This site asks a binder to handle two kinds of chemistry side by side. The target, a nucleotidyltransferase family protein from Mucilaginibacter, presents greasy leucines and aromatic rings next to acidic side chains and a strand with backbone groups available for hydrogen bonding. Our binder is a 123-residue nanobody.

Target sequence: MVCNKAIFQSSEFINLCKLHKVKELYAFGSVARGTDNEASDIDLIVEIDELNPISKGKLLLSLFNKFEAYFNKKVDLLTVDSVQNPVLEEYIGTSKEIVYARD

Starting nanobody: QVQLVESGGGLVQAGGSLRLSCAASGRTSSIPLMAWFRQAPGKEREFVAAVRWGGSTNYADSVKGRFTISRDNAKNTVFLQMNSLKPEDTAVYYCAAQDFFSHRVHTPFMNYWGQGTQVTVSS

Folding the sequences together gives this model.
């Protein structure tokens, strides 16, 4: 396991989440199961507190690029809305872990 | 929400070419990934090609060198140029989109789908 709780608790990570209006962020896949290695992607599901689709899209793109730089790994950054798709929801399963919450 | 409308399907002889188009409406900003899938009778829907907003592409091995995916970001339109068509390419071709950022291009990771356009390749 190469992604631990400390990487999700750094001031840099927390500031990235705040600057991008993140309400909640979940990890899934190998990071959530604790089976990640140096080659593993970082699989995330984000809820961004923005209702305007264009503004939300800009925040999502920016967060995606900054997370890839922060983790120095490939990132999959899904949205809470996108995982309401039944096929994708089944693929993700029940193994997800909250790694950031606003408040 | 995003609506996807395919066009350009039809009947073509083996060795021929077709160009498919798919226009996205309802959203004015660029879509992170647009893709083509296909489904032949009695088979599961399979990935064909994808293109990201930044221009990077993925292809299924069965179409590499014959198919080219491209997009017009200003119009949110994706194209599939299909050359050297084979009878095995006969299928309904579906446009798909991913409105989040993921390196995965298989079916569960597409959250918008078009209605499909028929491509028939005769021998």
């Amino acid at each position: 396991m190469v992604c631990n709780k400390a990487i999700f608790q750094s001031s840099e990570f927390i500031n990235l989440c705040k600057l991008h209006k993140v309400k909640e962020l979940y990890a899934f896949g190998s990071v959530a199961r604790g089976t990640d290695n140096e080659a593993s992607d970082i699989d995330l599901i984000v809820e961004i507190d923005e209702l305007n689709p264009i503004s939300k899209g800009k925040l999502l793109l920016s967060l995606f690029n900054k997370f890839e730089a922060y983790f120095n790994k490939k990132v999959d950054l899904l949205t809470v809305d996108s995982v309401q798709n039944p096929v994708l929801e089944e693929y993700i399963g029940t193994s997800k872990e909250i790694v950031y919450a606003r408040d | 929400q995003v609506q996807l409308v395919e066009s350009g399907g039809g009947l073509v002889q083996a060795g021929g070419s077709l160009r498919l188009s798919c226009a996205a409406s309802g959203r004015t900003s660029s879509i992170p990934l647009m893709a083509w899938f296909r489904q032949a009778p009695g088979k599961e829907r399979e990935f064909v090609a994808a293109v990201r907003w930044g221009g990077s592409t993925n292809y299924a091995d069965s179409v590499k060198g014959r198919f080219t995916i491209s997009r017009d970001n200003a119009k949110n339109t994706v194209f599939l140029q299909m050359n050297s068509l084979k009878p095995e390419d006969t299928a309904v071709y579906y446009c798909a989109a991913q409105d989040f950022f993921s390196h995965r291009v298989h079916t569960p990771f597409m959250n918008y789908w078009g209605q499909g356009t028929q491509v028939t390749v005769s021998s």

Every structure and binding outcome here is a computational prediction, not a measurement. Residues are numbered sequentially along each chain, with no antibody numbering scheme.

The starting interface comes from the binder's CDR3 loop: F100, F101, H106, P108 and F109 meet hydrophobic surfaces, while S102, H103 and R104 meet charged ones. Each step makes one or more replacements in the baseline, the best design so far.

## Step 1: F101Y

The F101Y variant shows improved predicted binding. Like phenylalanine, tyrosine rests against the target's helical L60, L61 and F64 and makes a backbone hydrogen bond to its L77. The contacts are unchanged, so they don't explain the gain. Y101 joins the baseline.

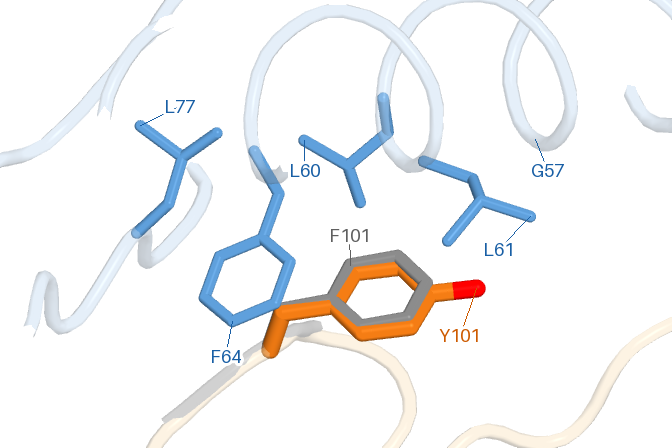
F101Y near target L60, L61, F64 and L77, with the old side chain gray, the new one orange and the target blue. Throughout, dashed lines are the polar contacts of just the one model drawn; the discussion ignores those that don't recur across predictions.

## Step 2: H103D

The H103D variant shows much poorer binding in the model. The histidine hydrogen-bonds to target E68, leans on K74 and makes a backbone hydrogen bond to D76. With aspartate, no reliable complex emerges, plausibly because its negative charge is repelled by E68 and D76.

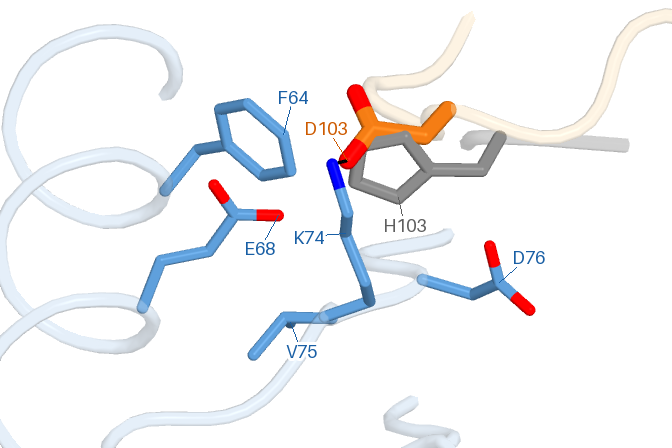
H103D with target E68, K74 and D76.

## Step 3: R104Y

With R104Y, the binder is predicted to end up binding worse. Arginine forms salt bridges with the target's strand residues D43 and D76. Tyrosine still touches D76 but has no positive charge to pair with either, the likely cause of the drop.

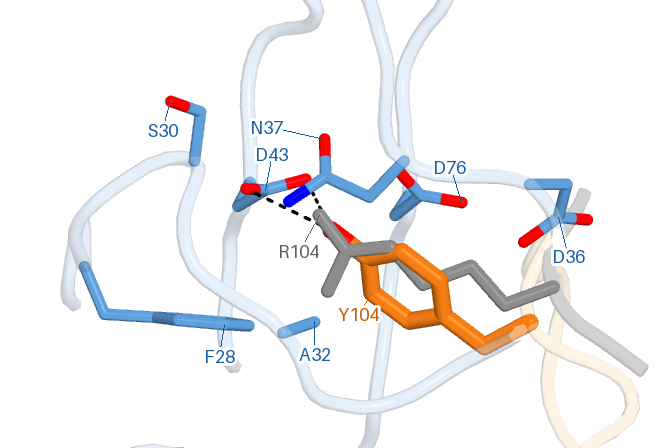
R104Y with target D43 and D76.

## Step 4: Y101D

Predicted affinity for the Y101D variant goes down sharply. The ring that covers target L60, L61 and F64 is gone, and the model finds no convincing placement for the binder. Burying a carboxylate against that oily patch would be costly.

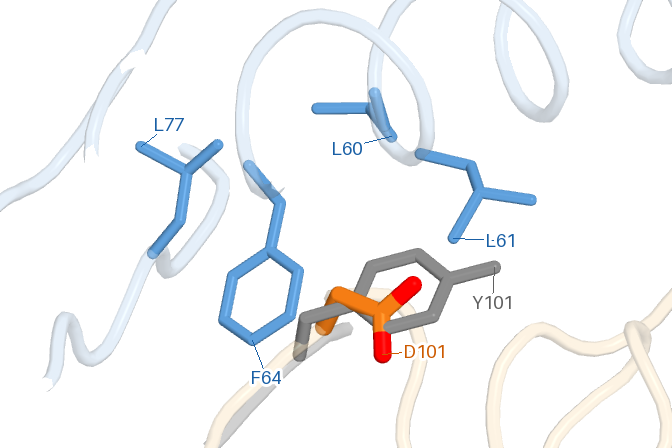
Y101D with target L60, L61, F64 and L77.

## Step 5: Y101W

Y101W makes the binder bind worse in the prediction. Tryptophan keeps tyrosine's contacts and adds packing on target L77, but the nanobody shifts. Binder W53, in CDR2, gains target I54, G57 and K58, while F100 leaves target S82, and S102 packing and the H103 backbone bond to target D76 are lost. The larger ring seems to fit at its neighbors' expense.

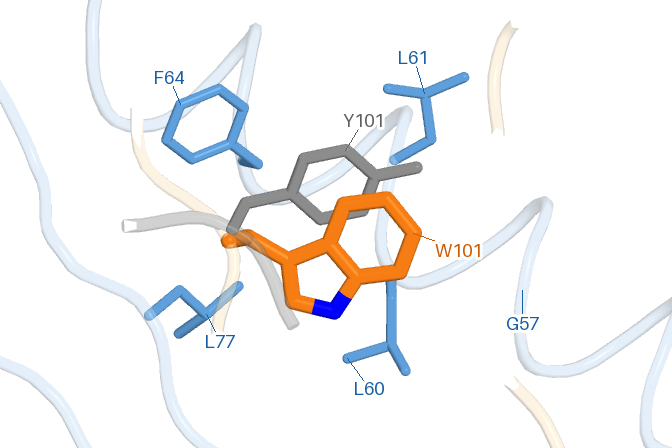
Y101W with target L60, L61, F64 and L77.

## Step 6: S102L

The S102L variant has greatly reduced predicted binding. Serine sits against target D76 and hydrogen-bonds to it, whereas leucine yields no dependable pose. A bulky, nonpolar group probably crowds this spot beside the carboxylate.

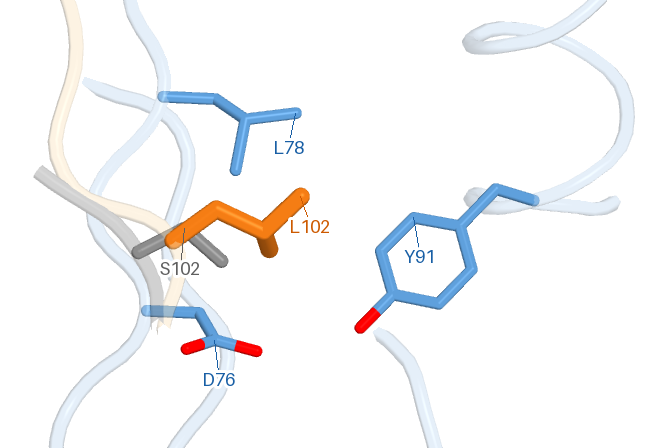
S102L with target D76, L78 and Y91.

## Step 7: S29F/Y101V/R104K

The S29F/Y101V/R104K variant shows poorer computed binding. In CDR1, F29 packs against target I54, which serine only grazes. V101 keeps target L60 and F64 but misses L61, and K104 preserves the salt bridges while adding target D41. Thinner coverage at 101 may be responsible, but the replacements can't be separated.

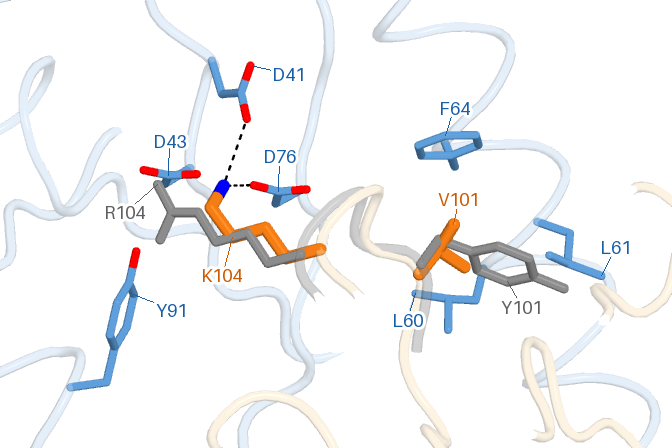
Y101V and R104K with target D41, D43, L60, L61, F64 and D76.

## Step 8: P108L

As for P108L, the modelled binder ends up binding far worse. Proline lies on target V87 and L88, and leucine trades V87 for N85. Binder N111 gains a hydrogen bond to the target's S82 backbone, but binder F109 loses target Y91. Proline's rigid ring may be what positions this stretch of CDR3.

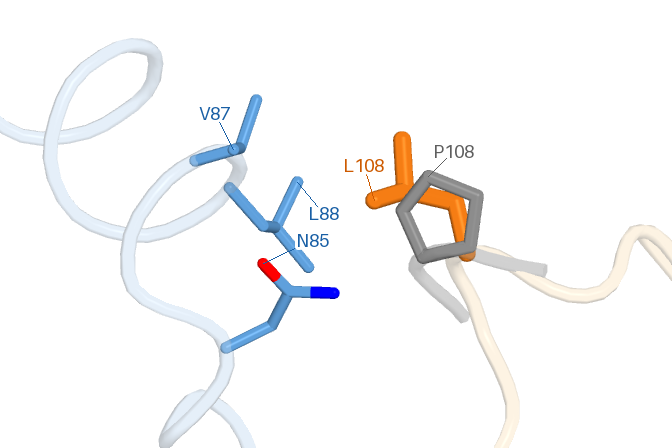
P108L with target N85, V87 and L88.

## Step 9: R104F

Predicted affinity for R104F falls steeply, and no trustworthy pose remains. Like tyrosine, phenylalanine cannot replace the salt bridges to target D43 and D76. It also lacks a polar hydroxyl, which may be why it fares worse still.

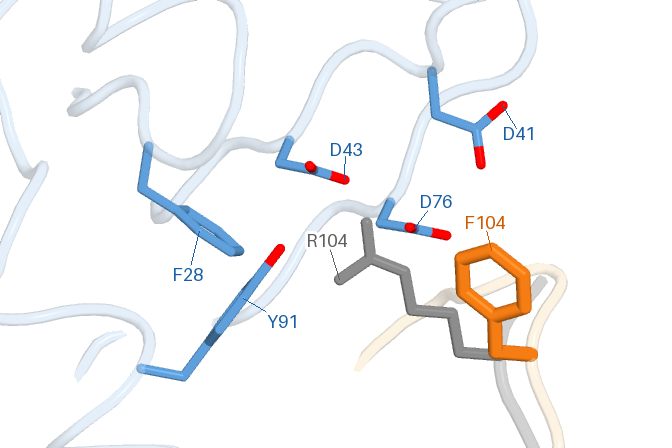
R104F with target D41, D43 and D76.

## Step 10: Y101I

Y101I is predicted to make the binder bind much worse. Isoleucine retains target L60, L61 and F64 and the backbone bond to L77, and binder H103 even gains target F64. The contacts don't account for the loss, though a branched side chain may fit less snugly than a flat ring.

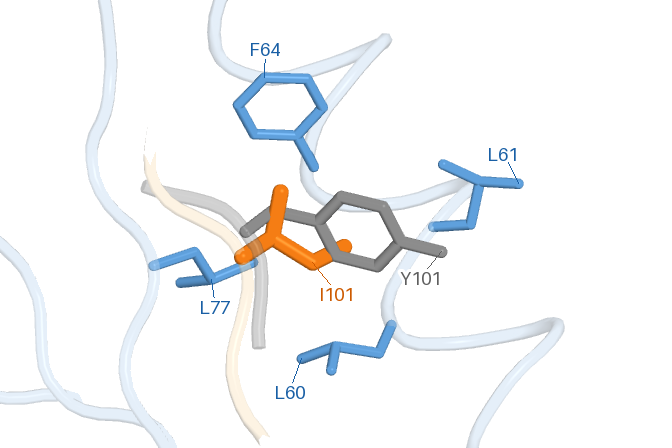
Y101I with target L60, L61, F64 and L77.

## Step 11: S102K

The S102K variant shows strongly reduced binding in the model. Lysine could in principle pair with target D76, serine's partner, yet no credible complex forms. Together with leucine, this suggests a shortage of room at 102.

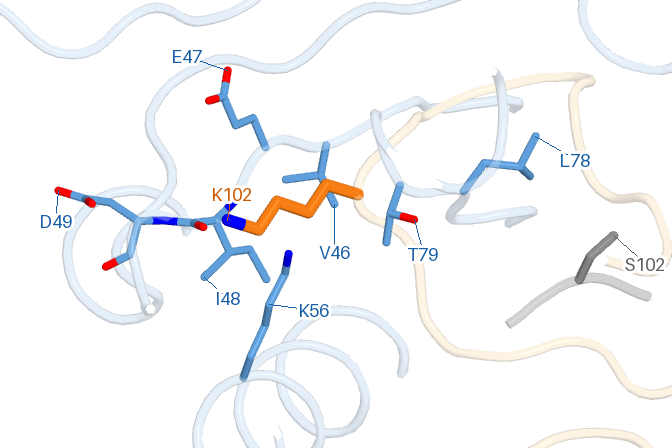
S102K laid onto the earlier design's pose, with target D49, K56, L78 and T79.

## Step 12: S29F/W53V/Y101F

The S29F/W53V/Y101F variant shows essentially unchanged predicted binding. F29 now touches target G57, binder position 53 has no lasting contact before or after, and F101 keeps tyrosine's partners. Since tyrosine beats phenylalanine in step 1, the other replacements may offset a loss. The baseline stays.

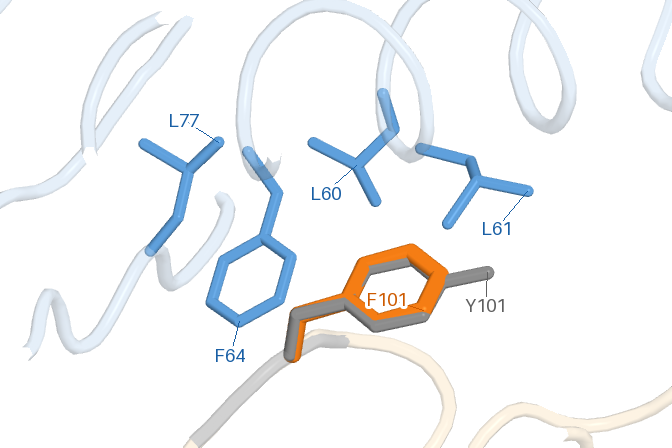
Y101F with target L60, L61, F64 and L77.

## Step 13: N111D

With N111D, the binder is expected to bind far worse. This CDR3 asparagine only brushes target S82 and N85, while aspartate hydrogen-bonds to S82. The new bond doesn't explain the decline; perhaps the charge pays too much for shedding water.

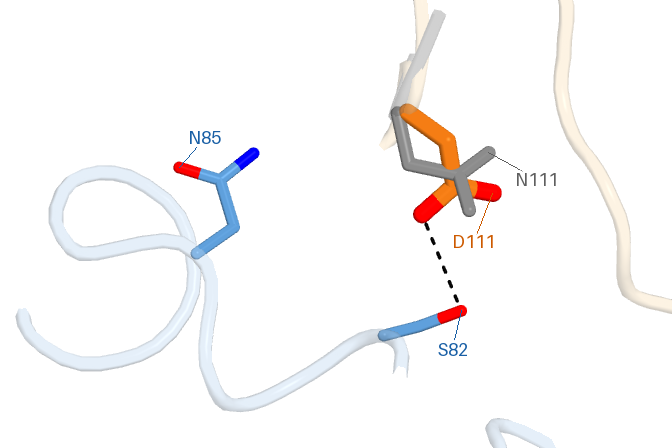
N111D with target S82 and N85.

## Step 14: F100L/Y101F/S102N

Predicted affinity for F100L/Y101F/S102N drops a long way. L100 keeps target L78 but exchanges S82 and L88 for D76, while F101 and N102 retain their predecessors' contacts. The binder shifts, bringing its W53 onto target I54, G57 and K58. Lost are the H103 backbone bond to target D76, the R104 salt bridge to D43 and F109's packing on L78. No single replacement can be blamed.

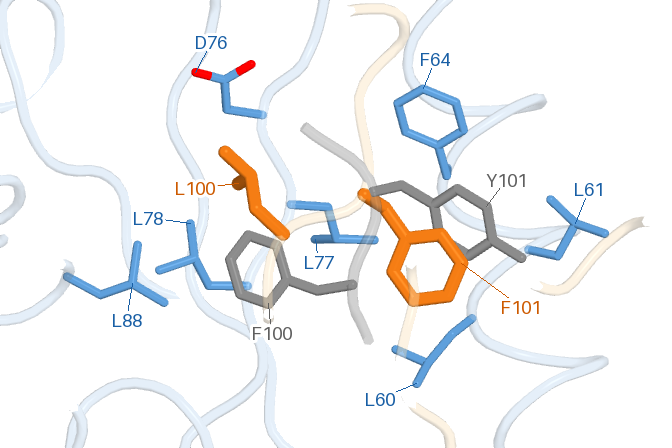
F100L and Y101F with target L60, L61, F64, D76, L78 and L88.

## Step 15: H106F

H106F weakens the binder's computed hold on the target. Either ring packs on target Y91, and binder H103 and F109 pick up extra packing. The contacts leave the loss unexplained, although histidine's polarity may suit this position.

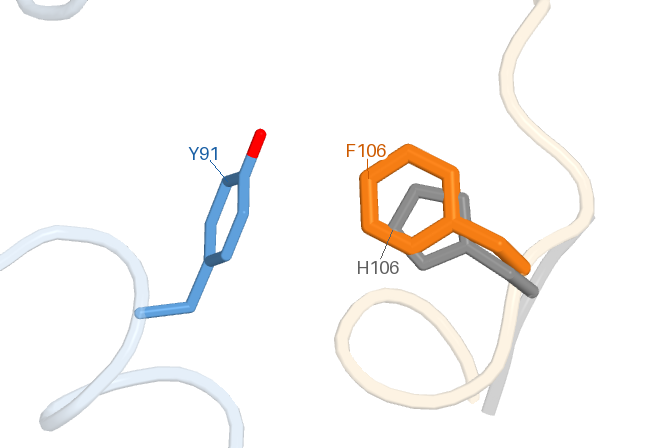
H106F with target Y91.

## Step 16: S102G

The S102G variant shows improved predicted binding. Glycine gives up serine's hydrogen bond to target D76 and only skims F64, V75 and D76. Binder F100 loses target S82, but R104 gains a backbone hydrogen bond to target D76, and N111 gains one to the target's S82 backbone. Removing the side chain may let the loop settle differently, so small size seems to matter more than the hydroxyl. G102 joins Y101 in the baseline.

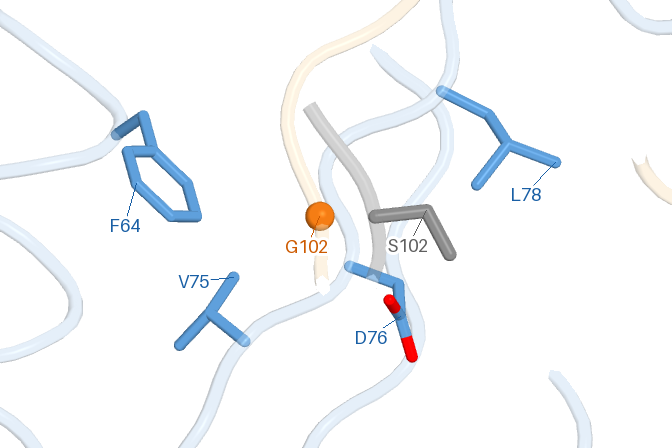
S102G with target F64, V75, D76 and L78.

## Step 17: S29F/S30V/G102S

The S29F/S30V/G102S variant shows better binding in the model. Where S29 just grazes target P53, F29 spreads across the helical I54, G57, K58 and L61. V30, like the serine before it, makes no persistent contact. S102 recovers its hydrogen bond to target D76, while R104 loses its backbone bond and packing there, and F100 swaps target L77 for S82.

The new CDR1 packing is a plausible source of the gain, but F29 is never tested alone. All three replacements are carried forward.

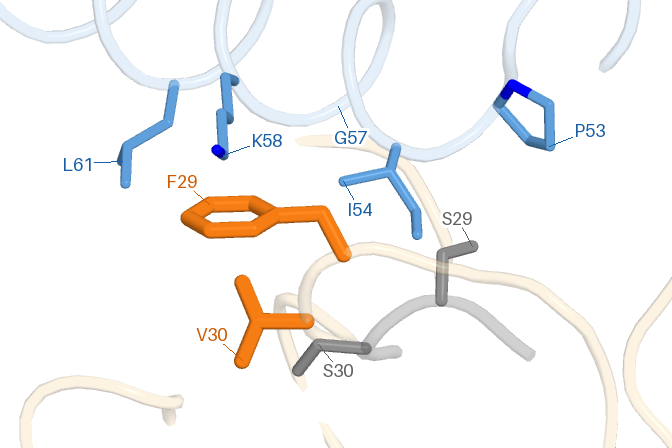
S29F and S30V with target P53, I54, G57, K58 and L61.

## Step 18: R27W

As for R27W, the binder ends up binding worse in the prediction. This CDR1 arginine rests on target P53, while tryptophan finds no stable partner. Binder R104 regains packing on target D76, apparently too little to compensate.

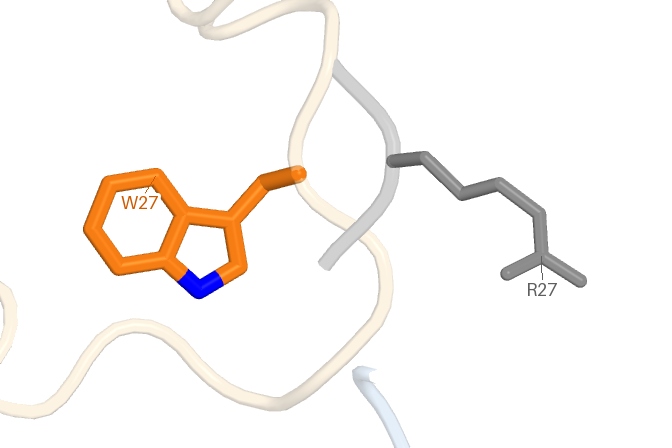
R27W, with the old binder laid onto the new pose and no target residue close enough to draw.

## Step 19: N111Y

Predicted affinity for N111Y goes down heavily. Asparagine makes only glancing contact with target S82, yet tyrosine leaves the model without a reliable pose. Since aspartate also does badly, this position may be sensitive to both bulk and charge.

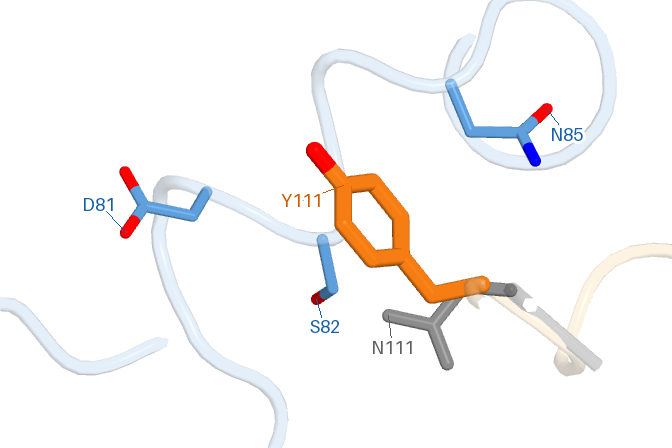
N111Y with target D81, S82 and N85.

## What this target wants

The best design comes from step 17 and differs from the start by S29F/S30V/F101Y. It has a confidently modelled interface and is predicted to bind far better than the starting nanobody.

Final nanobody: QVQLVESGGGLVQAGGSLRLSCAASGRTFVIPLMAWFRQAPGKEREFVAAVRWGGSTNYADSVKGRFTISRDNAKNTVFLQMNSLKPEDTAVYYCAAQDFYSHRVHTPFMNYWGQGTQVTVSS

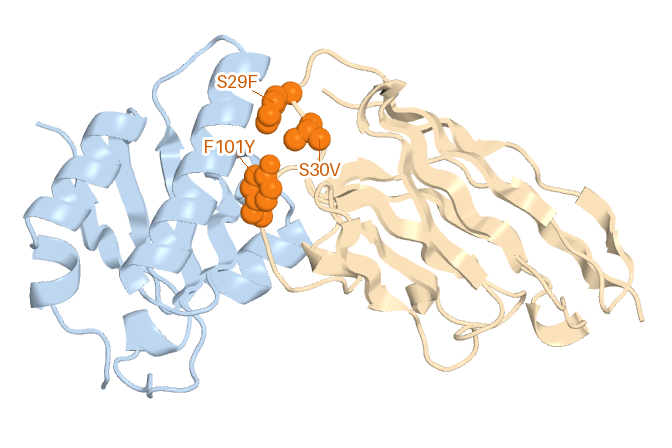
The final complex, with the target pale blue, the binder pale orange and the side chains that differ from the start as orange spheres.

The predictions favor a CDR3 that matches each part of the site. On the hydrophobic side, they prefer tyrosine at 101 against target L60, L61 and F64, with its backbone bonded to L77. The best design also keeps F100 and F109 on target L78 and L88, and P108 on V87. CDR1 extends the interface, with R27 on target P53 and F29 along the helix from I54 to L61.

On the acidic side, they favor serine or glycine at 102, histidine at 103 for target E68, and a positive charge at 104, best supported as arginine, for target D43 and D76. H106 and N111 are worth keeping despite their modest contacts.

The predictions argue against aspartate at 101, 103 or 111, bulk at 102 or 111, aromatic rings at 104, leucine at 108, and tryptophan or isoleucine at 101. Extra contacts alone are a poor guide, since several variants gain them and are still predicted to bind worse.